# Mutations in a minibinder against an Agrobacterium toxin

Target, the toxin component of an Agrobacterium toxin-antitoxin system (possibly a single domain): MTWKIEYHSDFRTKVADIDPSLRHRIRSFLHEQVAALDDPRKIGANLGNYWRYWESGLRFICDIQDQKRSILVIEIGHLPKKSIAEP

Starting minibinder, 92 residues: SERESDRRLLSQSAAELRAILRNIPDPSDKLFFMAFILRRLRASNASGATRRRILRVVREALEEFRRNVRATPEEEEDIEEVEELLEEVEAQ

Predicted complex (target, then binder):
Amino acid sequence: MTWKIEYHSDFRTKVADIDPSLRHRIRSFLHEQVAALDDPRKIGANLGNYWRYWESGLRFICDIQDQKRSILVIEIGHLPKKSIAEP
Amino acid sequence: SERESDRRLLSQSAAELRAILRNIPDPSDKLFFMAFILRRLRASNASGATRRRILRVVREALEEFRRNVRATPEEEEDIEEVEELLEEVEAQ
Repeated sequence: MTWKIEYHSDFRTKVADIDPSLRHRIRSFLHEQVAALDDPRKIGANLGNYWRYWESGLRFICDIQDQKRSILVIEIGHLPKKSIAEP
Repeated sequence: SERESDRRLLSQSAAELRAILRNIPDPSDKLFFMAFILRRLRASNASGATRRRILRVVREALEEFRRNVRATPEEEEDIEEVEELLEEVEAQ
């Protein structure tokens, strides 16, 4: 059974303004990869009570709500334009 | 719900927030989390006491970051964003 992805109201407009190709990759990552895991924490990094994910030059902060089996995306931010460690 | 998530974030004690920030190993994640909590605070109706508590913790963490971390150019941009958010929230 998959997890339900929800977006904090503050970021719905931001998601709409993102390049369509990037928005598709974000949606695919969250709804098809993260939500499909038995434990979504497996591929995230812990930030206190929150979990951070990386995808397509973006960083996500999520609140994983086990009781509701939902993942609330509460922050979306850009990575630096250029990373020393990436190709 | 997003209300419950916001309330949980903003109700943490100064000690809890300090511990979270100190235990984030990646400098870029640390700056991102600082900005994140300030954005949540800016969007909230938090009490003056809550605002002062969170502002103090984040300012302290940024000062510690500046003393201990040689920032990359990208991290300097993130530092500037945290500073702008601090000023903005303080003006509220």

The site lies mostly on the target's strands, where Leu47, Tyr50, Ile61 and Ile74 offer a hydrophobic surface. The target also presents basic Arg52 and Arg59, acidic Asp10, Asp63 and Glu75, and polar His8 and Ser9. The starting binder meets this surface mainly through helices 1 and 3.

All structures and binding outcomes here are computed predictions, with no experiment behind them. Each variant is compared with its parent, the best design up to that point.

## Variant 1: R40L

Problem: Is R40L predicted to make the binder stickier?

Solution: No, less sticky in the model. Binder Arg40, on helix 3, hydrogen-bonds to target His8 and forms a salt bridge with target Asp10. Leucine can do neither and finds no lasting partner, which probably explains the loss. Arg40 stays.

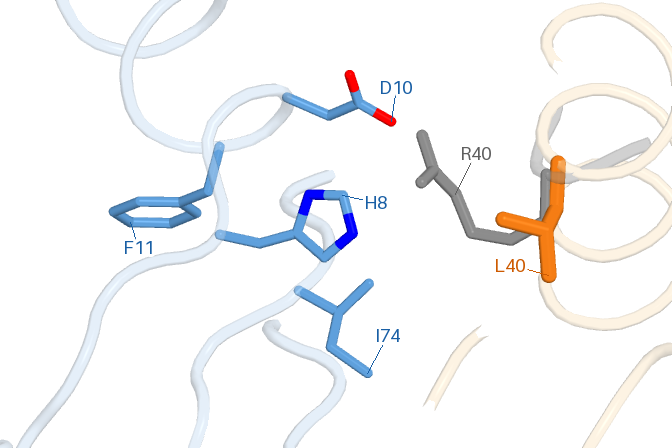
R40L, with the old side chain in gray, the new one in orange, and target His8, Asp10, Phe11 and Ile74 in blue. In every panel, a dashed line is a polar contact in that particular model; a bond that most other predictions lack is treated as absent in the text.

## Variant 2: D29E

Problem: Is D29E predicted to be affinity-enhancing, affinity-reducing or neutral?

Solution: Affinity-reducing, by prediction. Binder Asp29, on helix 3, pairs with target Arg52 and Arg59, whereas glutamate holds only Arg52. The charge is unchanged, so the longer side chain seems to fit less well. Asp29 stays.

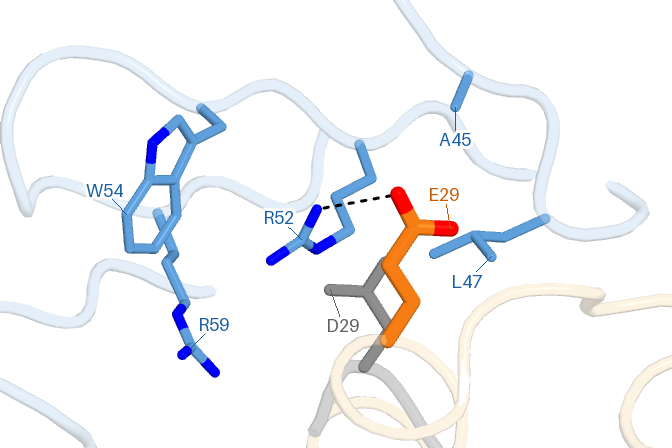
D29E beside target Ala45, Leu47, Arg52, Trp54 and Arg59.

## Variant 3: E74P

Problem: Would E74P tighten or loosen the modelled grip?

Solution: Neither, likely. Binder Glu74, on helix 5, rests against target Pro80, and proline gives up that contact. Elsewhere, binder Ser28 loses its hydrogen bonds to target Arg59 while binder Asp26 gains a salt bridge to it, changes that may offset each other. The parent is retained.

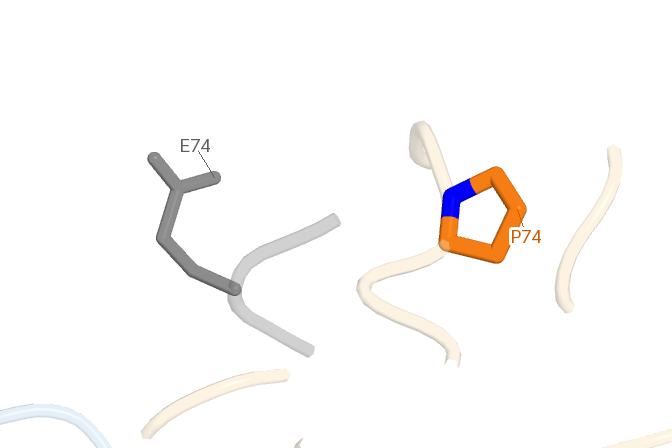
E74P, with the old binder laid onto the new pose and no target residue near enough to draw.

## Variant 4: S28K

Problem: After S28K, is the binder expected to attach better?

Solution: Yes, better attachment is predicted. Binder Ser28, on helix 3, hydrogen-bonds to target Arg59, while lysine only grazes target Arg59 and Leu79. The benefit may be indirect: binder Phe32 now reaches Leu79, and binder Asp26 pairs with Arg59, although that pairing accompanies no gain in E74P. This variant becomes the parent.

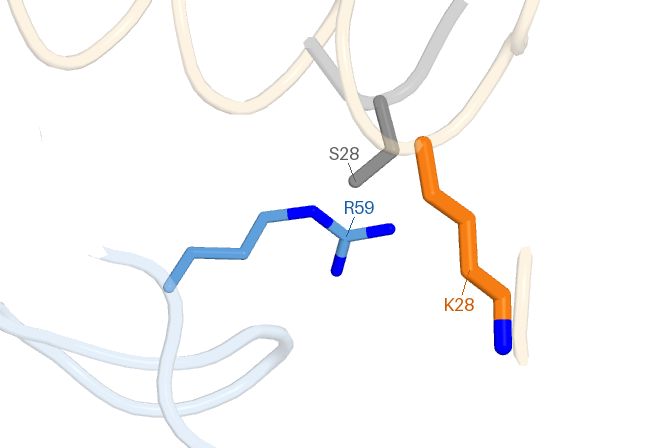
S28K beside target Arg59.

## Variant 5: E74D

Problem: Does E74D make this a weaker binder in the model?

Solution: Not weaker, just equivalent by prediction. In this parent, neither acid at binder position 74 holds on to the target. A new salt bridge from binder Arg39 to target Glu86 brings no evident benefit, and Glu74 stays.

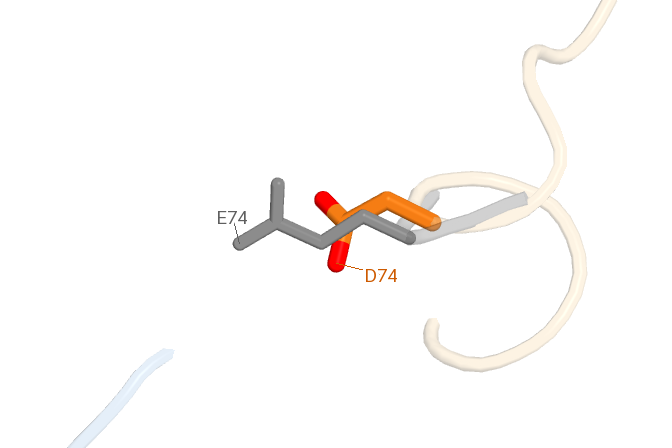
E74D, with no target residue near enough to draw.

## Variant 6: K28Q

Problem: Does K28Q make the modelled binder stickier?

Solution: No, it is predicted to be about equally sticky. Glutamine lies against target Leu79, which lysine only brushes. A positive charge at binder position 28 therefore seems unnecessary, though the parent keeps Lys28.

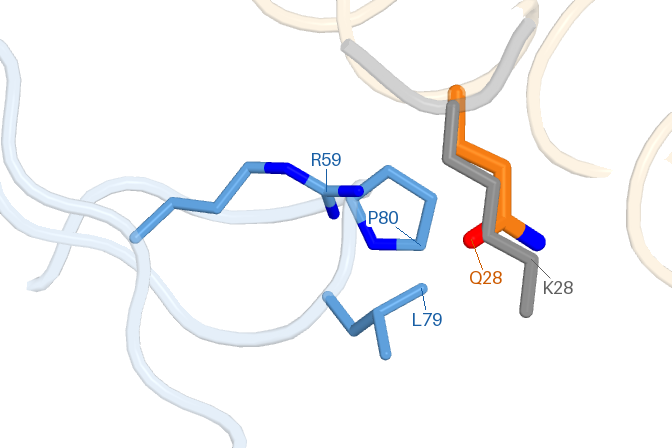
K28Q beside target Arg59, Leu79 and Pro80.

## Variant 7: D29E and F36Y

Problem: Do D29E and F36Y together enhance, reduce or preserve predicted affinity?

Solution: They reduce predicted affinity sharply. In the parent's helix 3, Asp29 pairs with target Arg52 and Arg59, and Phe36 nestles among target Tyr50, Ile61, Ile74 and Glu75. The variant cannot be placed reliably, so its contacts are unknown. Burying tyrosine's hydroxyl may be costly, but D29E is already unfavorable alone, and their shares cannot be separated. Neither is kept.

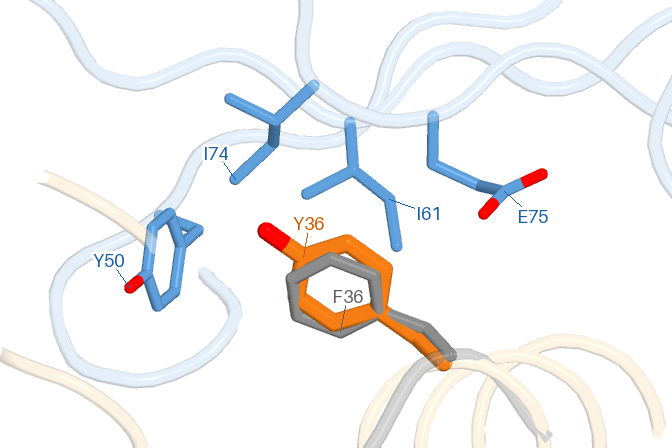
F36Y, with the variant laid onto the earlier design's pose, beside target Tyr50, Ile61, Ile74 and Glu75.

## Variant 8: F33W and R39S

Problem: Would F33W with R39S tighten or loosen the predicted grip?

Solution: Probably neither. On binder helix 3, Phe33 touches target Leu47 and Tyr50, and tryptophan keeps only Leu47. Serine gives up Arg39's salt bridge to target Glu75 and its contacts with target Ser83 and Glu86. Both positions may be tolerant, or the effects may cancel. The parent stands.

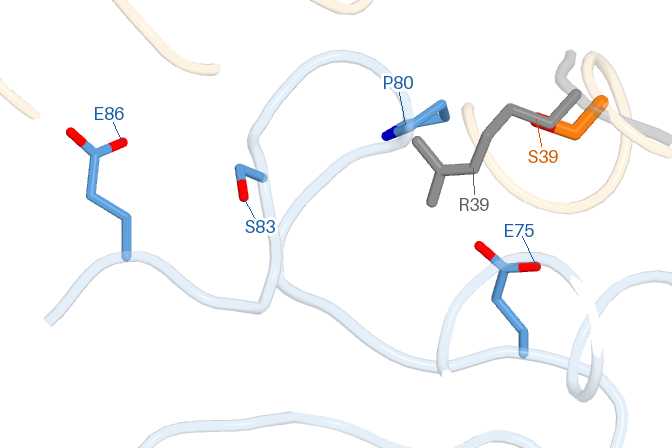
R39S beside target Glu75, Pro80, Ser83 and Glu86.

## Variant 9: D78V

Problem: Is the binder predicted to attach better after D78V?

Solution: No, about as before in the model. Binder Asp78, on helix 5, leans on target Pro80, while valine just skims target His78. This position appears peripheral, and Asp78 stays.

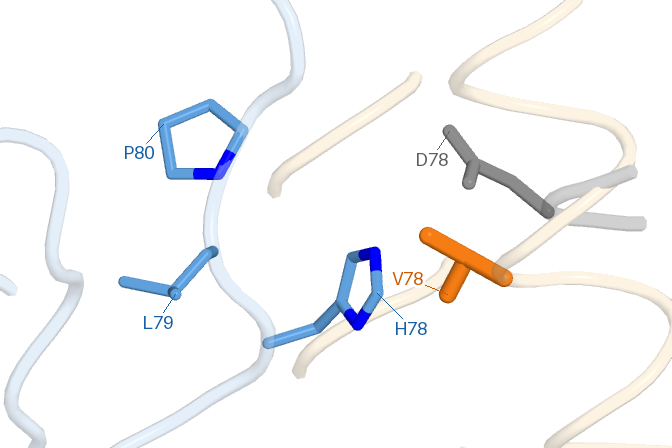
D78V beside target His78, Leu79 and Pro80.

## Variant 10: D26K and F32L

Problem: Are D26K and F32L together expected to weaken binding?

Solution: No, predicted binding is in fact stronger. On binder helix 3, Phe32 contacts target Arg59, Ile61, Glu75, Gly77 and Leu79. With leucine there, the partners are target Leu47, Arg52, Arg59 and Ile61. The pose shifts, binder Asp29 reaches Leu47, and binder Arg40 gains target Ile74 and a salt bridge to Glu75.

In the binder's loop, D26K trades a salt bridge with Arg59 for a position near the like-charged Arg52, which looks unfavorable. Better overall seating may outweigh that, but this variant cannot credit either mutation alone. Both join S28K in the new parent.

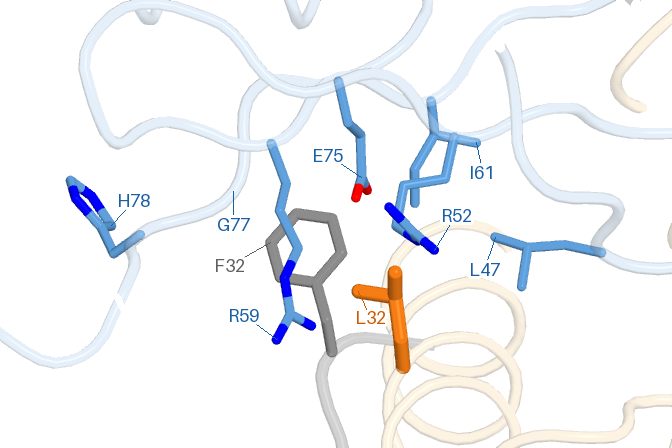
F32L beside target Leu47, Arg52, Arg59, Ile61, Glu75, Gly77 and His78.

## Variant 11: E74D

Problem: Is E74D predicted to make this new parent stickier?

Solution: No, less sticky in the model, although it is neutral in the earlier parent. Neither residue at binder position 74 has a stable target partner. Binder Phe33 loses target Leu47, but the contacts do not explain how that follows. Glu74 stays.

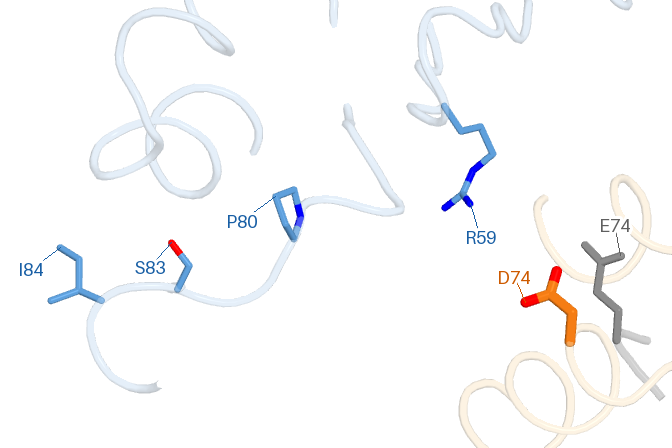
E74D with target Arg59, Pro80, Ser83 and Ile84.

## Variant 12: L32F and E87A

Problem: Is L32F with E87A computed to be affinity-enhancing, affinity-reducing or neutral?

Solution: Affinity-reducing, as computed. Restoring binder Phe32 swaps target Leu47 for Leu79, and binder Arg40 lets go of target Ile74 and Glu75. Binder position 87, on helix 5, has no persistent contact either way. That points toward leucine fitting better at 32, though E87A could contribute. Neither is kept.

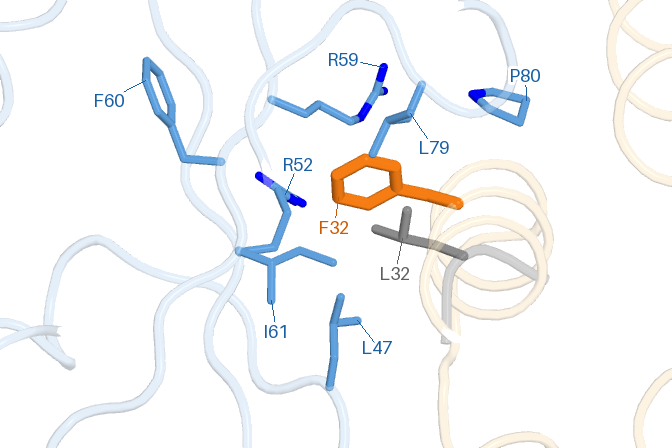
L32F beside target Leu47, Arg52, Arg59, Phe60, Ile61, Leu79 and Pro80.

## Variant 13: D29Y

Problem: Would D29Y tighten or loosen the modelled grip?

Solution: It is predicted to loosen it. Tyrosine keeps binder Asp29's packing against target Leu47 and Arg52 and adds target Ala45, but forfeits the Arg52 salt bridge. Binder Leu32 also loses target Ile61. Added bulk seems a poor substitute for the charge pair, and Asp29 stays.

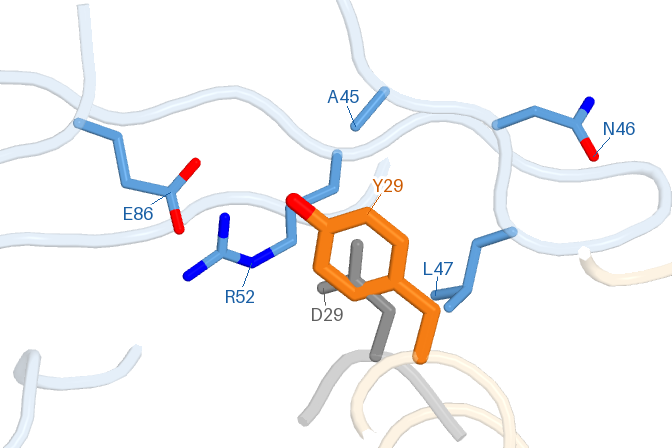
D29Y beside target Ala45, Asn46, Leu47, Arg52 and Glu86.

## Variant 14: L32E and R39Y

Problem: After L32E and R39Y, is the binder expected to attach better?

Solution: No, it attaches less well in the model. Binder Glu32 gains a salt bridge to target Arg52 but loses leucine's contacts with target Arg59 and Ile61. Binder Tyr39 touches target Glu75 and His78 without arginine's salt bridge. The pose shifts, and binder Ser5 loses its hydrogen bonds to target Tyr50. A charge may suit the partly hydrophobic spot at 32 poorly, but either mutation could be responsible. The parent stands.

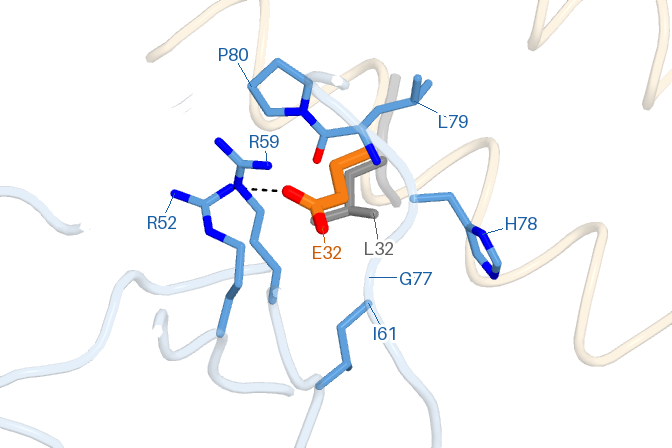
L32E beside target Arg52, Arg59, Ile61, Gly77, His78, Leu79 and Pro80.

## Variant 15: S1L and E2H

Problem: Do S1L and E2H make a weaker binder in the model?

Solution: Yes, weaker by prediction. Binder residue 1 only skirts the target in either form. On helix 1, binder Glu2 hydrogen-bonds to target Ser9, including its backbone. Histidine rests against target Glu6, His8 and Leu72 without those bonds, and binder Asp6 loses its bond to His8. These polar losses are a plausible cause, though E2H is not tested alone. Neither is kept.

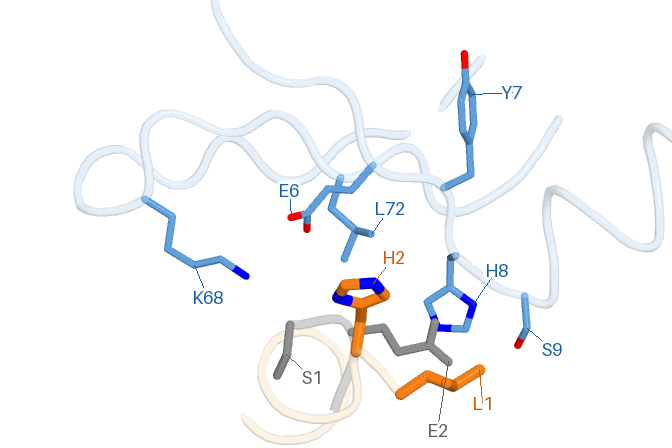
E2H and S1L beside target Glu6, Tyr7, His8, Ser9, Lys68 and Leu72.

## Variant 16: K26D

Problem: Is K26D predicted to make the binder stickier?

Solution: No, less sticky in the model. Aspartate removes the like charge near target Arg52 but finds no steady partner, and binder Leu32 loses target Leu47 and Arg52. This single reversal shows that Lys26 contributes in this parent, perhaps by influencing how helix 3 sits. Lys26 stays.

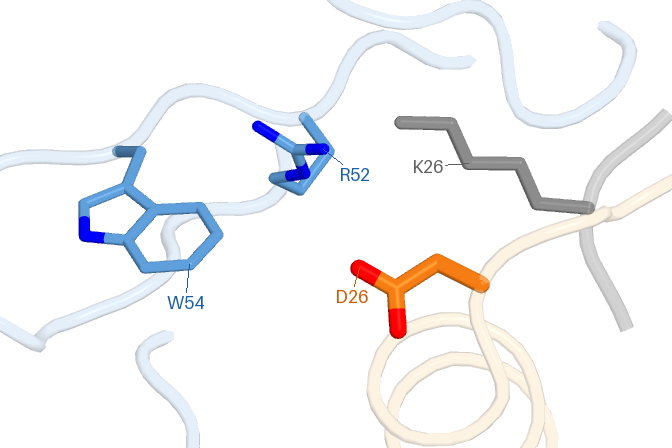
K26D beside target Arg52 and Trp54.

## Variant 17: F36V and E74L

Problem: Is F36V with E74L expected to be affinity-enhancing, affinity-reducing or neutral?

Solution: Affinity-reducing, by prediction. Binder Val36 keeps target Tyr50 and Glu75 but misses target Ile61 and Ile74, suggesting that it underfills the patch phenylalanine covers. Binder position 74 still lacks a stable contact, yet E74D hurts this parent, so E74L may also matter. The parent stands.

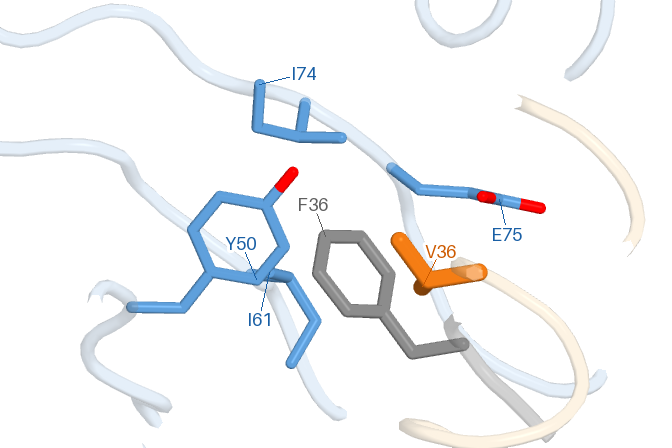
F36V beside target Tyr50, Ile61, Ile74 and Glu75.

## Variant 18: D29N

Problem: Would D29N tighten or loosen the predicted grip?

Solution: Loosen it, in the model. Asparagine is close to aspartate in size and still touches target Leu47, but the salt bridge to target Arg52 becomes a hydrogen bond. With D29E and D29Y, this suggests that binder position 29 needs both a short side chain and a negative charge. Asp29 stays.

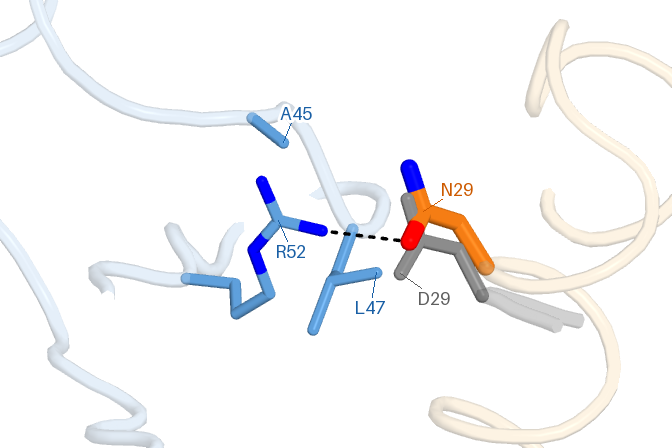
D29N beside target Ala45, Leu47 and Arg52.

## Variant 19: E2L and Q12Y

Problem: Are E2L and Q12Y together predicted to make a weaker binder?

Solution: Yes, far weaker by prediction. Binder Leu2 keeps target His8 but loses target Leu72 and the hydrogen bonds to target Ser9. Binder Tyr12, in a loop, hydrogen-bonds to target Asn49, which glutamine scarcely reaches. Elsewhere, binder Asp6 loses His8, and binder Leu32 loses target Leu47 and Arg52. Removing Glu2 is again a suspect, although Q12Y may add to the damage. Neither is kept.

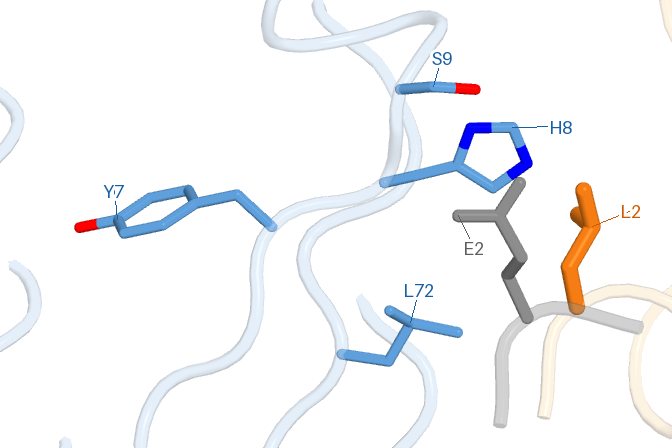
E2L beside target Tyr7, His8, Ser9 and Leu72.

## The design with D26K, S28K and F32L

Variant 10 is the best overall, with a confidently modelled interface and far better predicted binding than the start.

Its sequence: SERESDRRLLSQSAAELRAILRNIPKPKDKLLFMAFILRRLRASNASGATRRRILRVVREALEEFRRNVRATPEEEEDIEEVEELLEEVEAQ

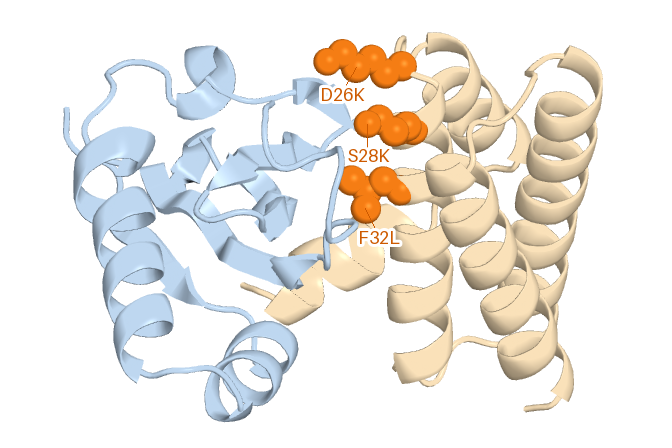
The whole final complex, with the target in pale blue, the binder in pale orange, and the side chains changed by D26K, S28K and F32L as orange spheres.

## What this target wants from a binder

The predictions favor a hydrophobic center on binder helix 3. Phe36 supplies a large nonpolar ring over target Tyr50, Ile61 and Ile74, while the smaller Leu32 spans target Leu47 and Ile61. Complementary charges flank this center: short, acidic binder Asp29 meets target Arg52, and long, basic binder Arg40 meets target Asp10 and Glu75.

On helix 1, the favored design keeps polar partners: binder Glu2 for target Ser9, Ser5 for target Tyr50 and Asp63, Asp6 for target His8, and Arg8 for target Asp63. Of these, only Glu2 is varied, and never alone. Lysine is preferred to aspartate at binder position 26 alongside Leu32, and lysine or glutamine serves at 28.

The predictions argue against lengthening or neutralizing binder Asp29 and against leucine at 40. Paired mutations also warn, less firmly, against replacing binder Glu2 or Phe36, or placing an acid at 32. Helix 5 mutations bring no predicted gain, and one that is neutral in one parent can be unfavorable in another.